A glutamate on a helix, with a leucine next to it and two aromatic residues on a nearby stretch of chain, marks the site on bacterial aspartate 1-decarboxylase where this nanobody was modelled. All structures and changes in binding described here were computed, and none was measured.

Target: MRLKNYLSAKIHNATVTRSDLHYVGSITIDKALLELTGMEKNERVLVVNNTSGSRLETYIIEGEANSGAIEMNGAAAHLIHPGDEVIIMAFTLAEKAFEPTTILVDEENKFIRYLNERASSPVDDC

Starting nanobody: QVQLVESGGGLVQAGGSLRLSCVVSGSIENVLLMGWYRQAPGKQRELVAAITRSGTTYYVDSVKGRFTISKDNAKKTVYLQMNSLKPEDTADYFCNLVYKRGGLGEVWGQGTQVTVSS

Here is the predicted structure of the unmutated complex.
Amino acid sequence: MRLKNYLSAKIHNATVTRSDLHYVGSITIDKALLELTGMEKNERVLVVNNTSGSRLETYIIEGEANSGAIEMNGAAAHLIHPGDEVIIMAFTLAEKAFEPTTILVDEENKFIRYLNERASSPVDDC
Amino acid sequence: QVQLVESGGGLVQAGGSLRLSCVVSGSIENVLLMGWYRQAPGKQRELVAAITRSGTTYYVDSVKGRFTISKDNAKKTVYLQMNSLKPEDTADYFCNLVYKRGGLGEVWGQGTQVTVSS
């Protein structure tokens, strides 16, 4: 039996709304987005900054539902700033590949639609 | 294997109402979102309304206050109550389920036509 670490959920094109240096390193995510993706509080995520190319691992804290909150807490606030565009990814150990749950959000972090991932998709290019 | 069967479409005059139903044949245990999409001729498919497992609802702005999404988990059915219909609402309406990871992904119905005459 072999387990591989597969992408399980993704929030694409999220906009960081706040940074707070006074918290232990975490990411606060609008609970509505967690519900749409199946991500959970305390789940480990990889955050990739499309604006700067920085990336970090952290864990989820639930934000208020429908607030649009995407907040970088702790030292990560030096790497990812309000207004930055990020991708938030969760991974799951599994024996077999499966389709991840990916959502696209607007600049206010409102849900637009679910995505299918492929090279050169319209979401990735003009 | 899951199948979605839409019903309740038809021809209606502007200002009228219709209620769409979507019956799920199969498990809804790992469904994250149930939704209604529509596609007019020559246009891209767009989300109209969606409802989460917890009952949180989403609506496109053009239908807010006129359309209501609801569900009945015991009947494995999702509904779209469409009031104050306009000619612009004319489209094929599709039911959609989104499953949690490791499940079926997205599942679509075959659609039901709604035509609103002026």

Residues are numbered sequentially along each chain, without an antibody scheme. Each variant was made from, and compared with, the best design so far, called the reference.

The first variant carried Leu33Pro in the binder's CDR1, where leucine packed against the target's Leu36, Phe111 and Tyr114. The result was a predicted loss. No reliable pose emerged, so the cause is uncertain, though proline restricts the backbone and removes an amide hydrogen.

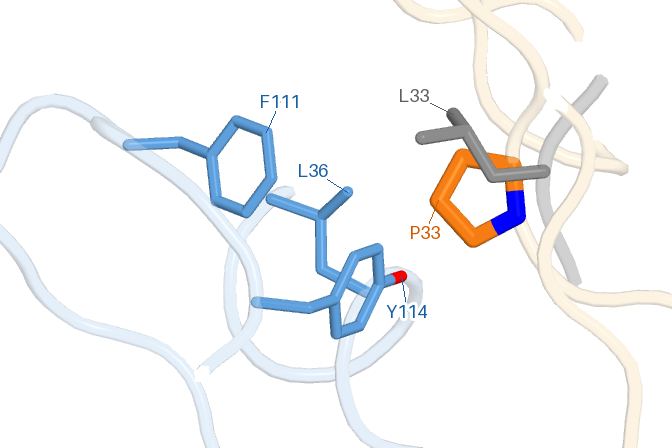
Leu33Pro beside target Leu36, Phe111 and Tyr114, with the old side chain gray, the new one orange and target residues blue. The close-ups each come from a single predicted structure, whose polar contacts are dashed; some don't hold up in repeat predictions, and the text doesn't count them.

Val98Ile enlarged a CDR3 residue that rested on the target's Tyr114. This also gave a predicted loss. The complex could not be modelled with confidence, leaving no contacts to explain why one extra methyl group mattered.

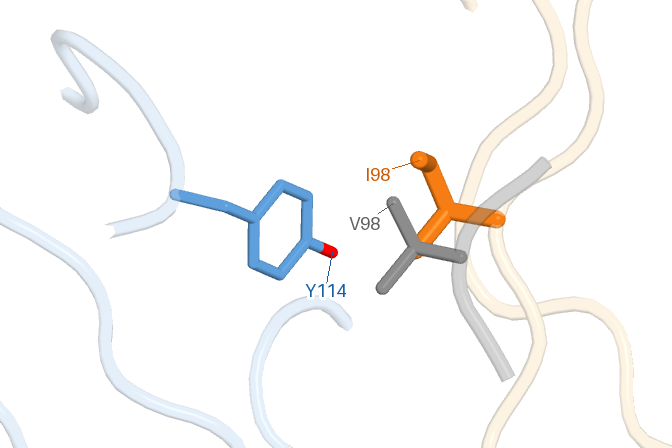
Val98Ile with target Tyr114.

Leu33Ile moved the branch point of the side chain lying against the target's Leu36, Phe111 and Tyr114. A predicted loss followed, again without a dependable pose. Isoleucine is about as hydrophobic as leucine, so bulk near the backbone may have been the difficulty.

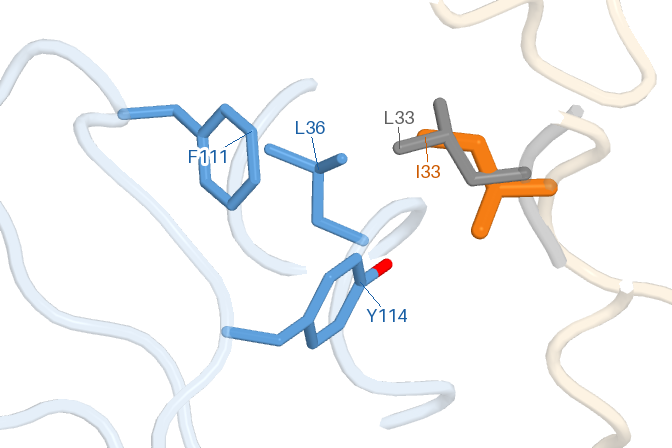
Leu33Ile with target Leu36, Phe111 and Tyr114.

In CDR3, Arg101Lys replaced an arginine that only grazed the target's Ser8, Thr92, Phe98 and Thr101. It came out as a predicted loss. The positive charge was preserved, and the placement was too uncertain to reveal a cause.

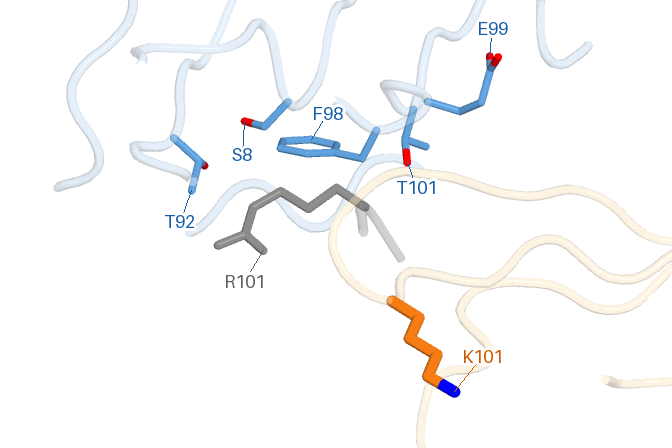
Arg101Lys overlaid on the reference pose, with target Ser8, Thr92, Phe98, Glu99 and Thr101.

Tyr58Met exchanged a CDR2 ring lying on the target's Leu36 for a flexible, nonpolar chain. The edit brought a large predicted gain and became the reference. Methionine still packed on Leu36, and three contacts appeared elsewhere: binder Thr56 hydrogen-bonded to target Glu35, the backbone of binder Thr57 bonded to target Asn66, and framework Asp61 formed a salt bridge with target Lys110. The slimmer side chain probably let this face of the nanobody settle more snugly.

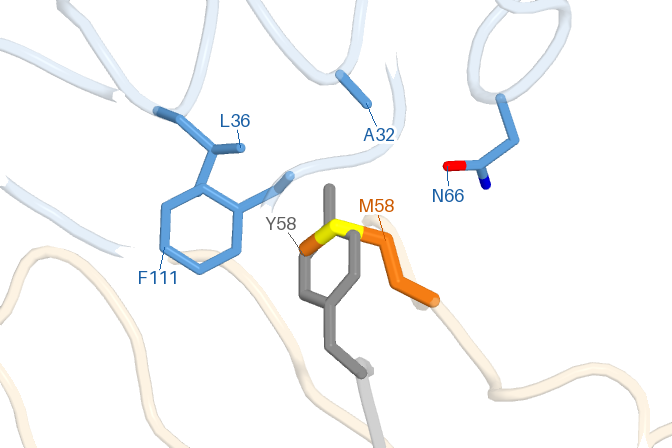
Tyr58Met with target Ala32, Leu36, Asn66 and Phe111.

Next came Leu104Tyr, at a CDR3 position that packed on the target's Tyr114. This was a large predicted gain, and the new reference held both Met58 and Tyr104. The tyrosine kept the Tyr114 contact, spread onto target Glu99 and Thr101, and made a backbone-to-backbone hydrogen bond with Glu99. Binder Lys100 gained a bond to the backbone of target Ser8, while Thr56 let go of Glu35. A broad ring seems able to bridge these parts of the target and steady the loop.

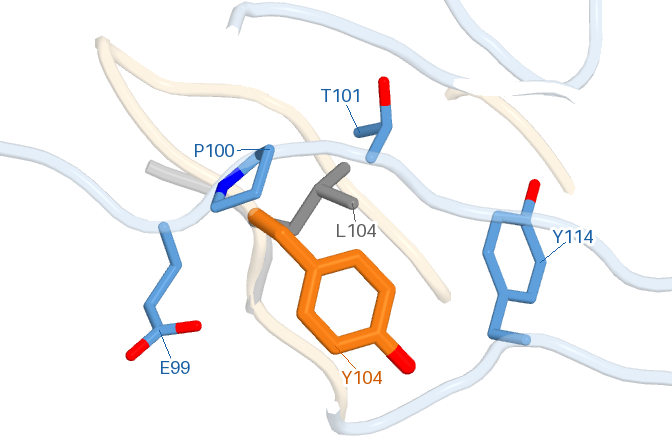
Leu104Tyr with target Glu99, Pro100, Thr101 and Tyr114.

Tyr104Lys put a flexible, charged chain in place of the ring covering the target's Glu99, Thr101 and Tyr114. The outcome was a large predicted loss. Lysine made no lasting target contact, although it might have been expected to pair with Glu99. Binder Lys100 lost its hydrogen bonds to target Ser8 and Thr101, and new packing of binder Arg101 on target Phe98 did not compensate.

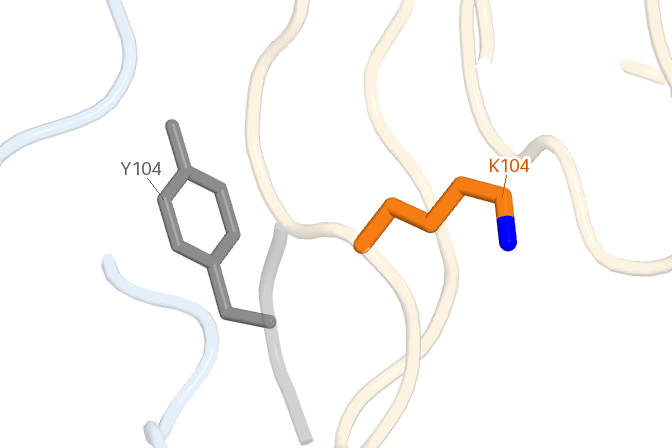
Tyr104Lys, with no target residue near enough to be drawn.

Thr56His altered a CDR2 residue that, in this reference, lightly brushed the target's Ala32, Glu35, Ala65 and Asn66. It registered a predicted loss. Histidine packed on Ala65, so the contacts offer no clear explanation, and an added contact was no guarantee of improvement.

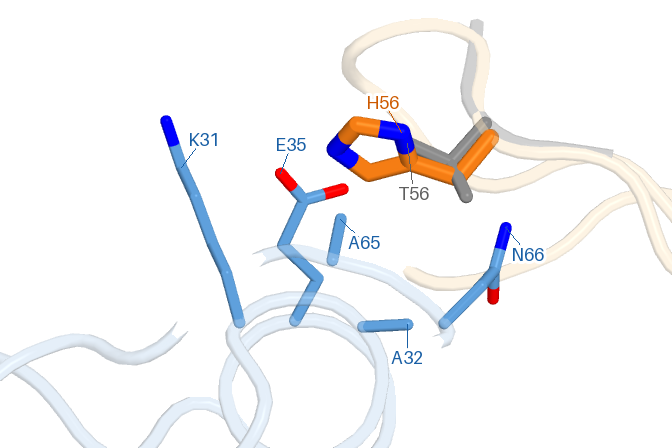
Thr56His with target Lys31, Ala32, Glu35, Ala65 and Asn66.

Leu32Phe enlarged a CDR1 side chain that skimmed the target from Glu35 to Gly38, along with Thr101 and Tyr114. A large predicted loss resulted. The ring packed on target Leu36, but the pose shifted. Binder Ser54 lost its backbone bond to Glu35, Lys100 lost both its hydrogen bonds, and Asp61 approached the like-charged target Glu108. New bonds from binder Tyr37 to the backbone of target Ile112 and from Thr56 to Glu35 were not enough. The ring may have needed more room than the original pose allowed.

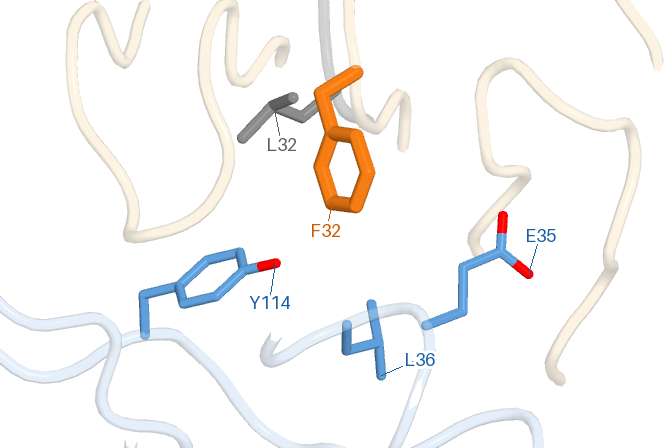
Leu32Phe with target Glu35, Leu36 and Tyr114.

Leu32Lys placed a long, charged chain at the same lightly touching position. This too produced a large predicted loss. Lysine hydrogen-bonded to target Thr101 and the Leu36 backbone and packed on Tyr114, yet the pose moved again, with the same Ser54 and Lys100 bonds lost and Asp61 near Glu108. Both longer side chains apparently made their own contacts at the expense of the wider interface.

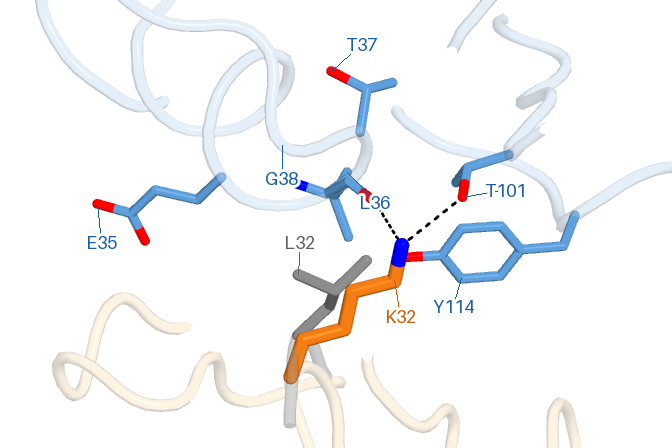
Leu32Lys with target Glu35, Leu36, Thr37, Gly38, Thr101 and Tyr114.

Thr52Gln lengthened a CDR2 residue that both packed against and hydrogen-bonded to the target's Glu35. The variant showed a predicted loss. Glutamine still bonded to Glu35, and also reached the backbone of target Ala32 and packed on Leu36. However, binder Leu47 came off target Phe111, Thr57 off Asn66, and Met58 off Leu36. The longer chain probably propped its neighbours away from the surface.

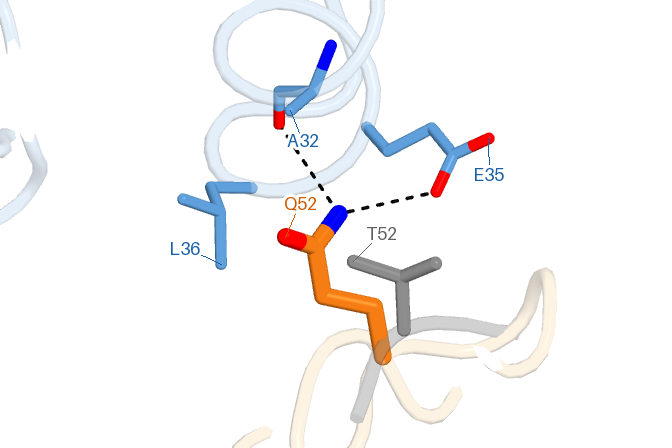
Thr52Gln with target Ala32, Glu35 and Leu36.

Leu32Ile swapped the leucine skimming the target's helix for its isomer. Predicted binding was essentially unchanged, and the reference stayed. Isoleucine made similarly faint contacts, and binder Lys100 added a hydrogen bond to target Ser8. This suggested that the position accepts a compact aliphatic side chain.

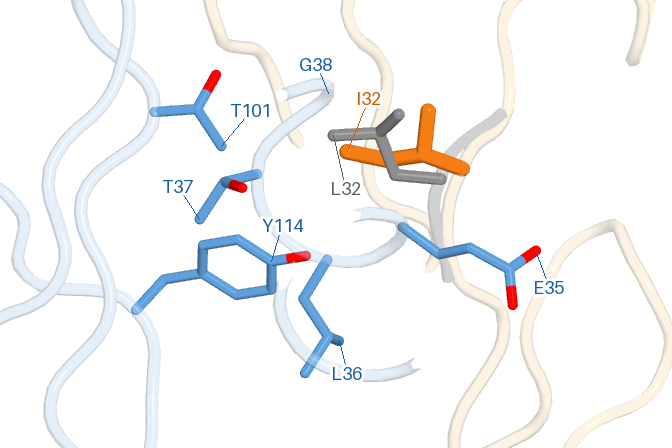
Leu32Ile with target Glu35, Leu36, Thr37, Gly38, Thr101 and Tyr114.

Val98Ile was then tried on the reference containing Met58 and Tyr104, where valine still lay against the target's Tyr114. This time the prediction stayed about level, and the edit was not kept. Isoleucine packed on Tyr114 as valine had. The better-anchored interface may have tolerated a change that the starting design could not.

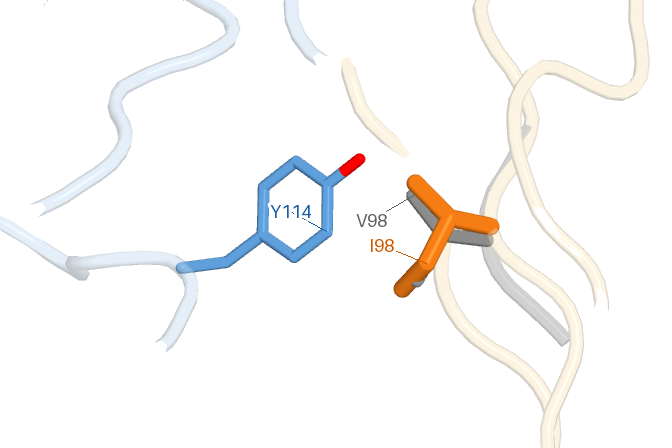
Val98Ile with target Tyr114.

Tyr104Ser kept a hydroxyl but removed the ring that lay across the target's Glu99, Thr101 and Tyr114. The edit led to a predicted loss. Serine held no stable contact, and binder Lys100 again lost its bonds to Ser8 and Thr101, although Thr56 reached Glu35 and Arg101 reached Phe98. Taken with leucine and lysine, this pointed to the aromatic ring as the useful feature.

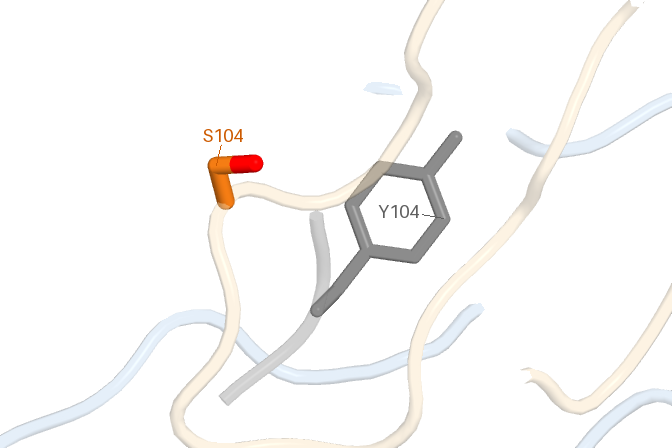
Tyr104Ser, with no target residue within drawing range.

Leu33Ala trimmed the CDR1 leucine, which now packed on the target's Leu36 and Phe111. It yielded a predicted gain and was carried forward. Alanine only just touched Leu36 and Tyr114. Binder Thr56 regained its bond to Glu35, while Ser54 lost its backbone bond and Asp61 came near Glu108, so the contacts do not settle the reason. A small side chain may ease the fit without the backbone constraints of proline or isoleucine, though those were tested only on the starting design.

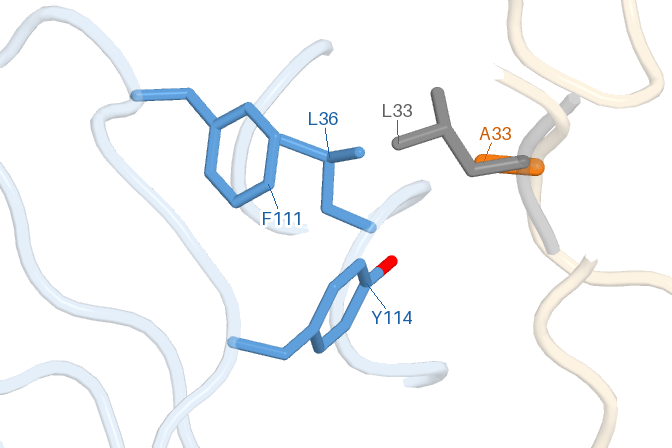
Leu33Ala with target Leu36, Phe111 and Tyr114.

This variant was the best overall. It combined Leu33Ala, Tyr58Met and Leu104Tyr for a large predicted gain over the start, with a confidently modelled interface.

Final nanobody: QVQLVESGGGLVQAGGSLRLSCVVSGSIENVLAMGWYRQAPGKQRELVAAITRSGTTMYVDSVKGRFTISKDNAKKTVYLQMNSLKPEDTADYFCNLVYKRGGYGEVWGQGTQVTVSS

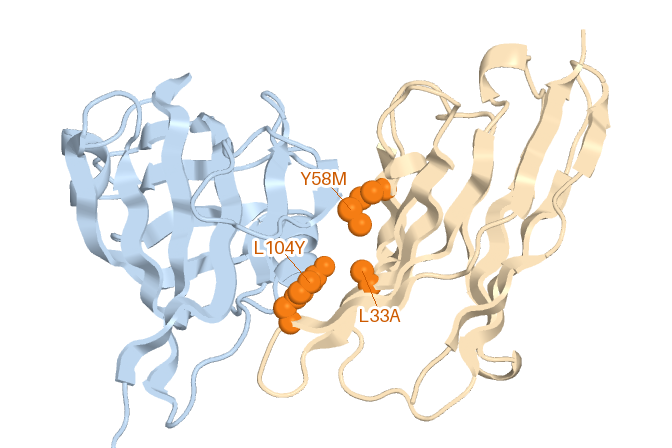
The final complex, with the target pale blue, the binder pale orange and the side chains that differ from the start as orange spheres.

For this target, the predictions favor short hydroxyl-bearing residues around its Glu35, supplied by binder Thr52, Ser54 and Thr56. They favor nonpolar cover for its hydrophobic patch, with binder Met58 on Leu36, Leu47 and Ala50 on Phe111, and Val98 on Tyr114. An aromatic ring at binder position 104 spans target Glu99, Thr101 and Tyr114, and appears to support the bonds from binder Lys100 to Ser8 and Thr101. The binder's Thr57 backbone and Asp61 secure the other side through target Asn66 and Lys110.

In CDR1, the predictions favor a compact aliphatic residue at position 32 and alanine at 33. They disfavor long or aromatic side chains at 32, proline or isoleucine at 33, glutamine at 52, histidine at 56, lysine at 101, and removal of the ring at 104. Several of those edits made new contacts and still lowered predicted binding, so a side chain is best judged by what it does to the whole interface.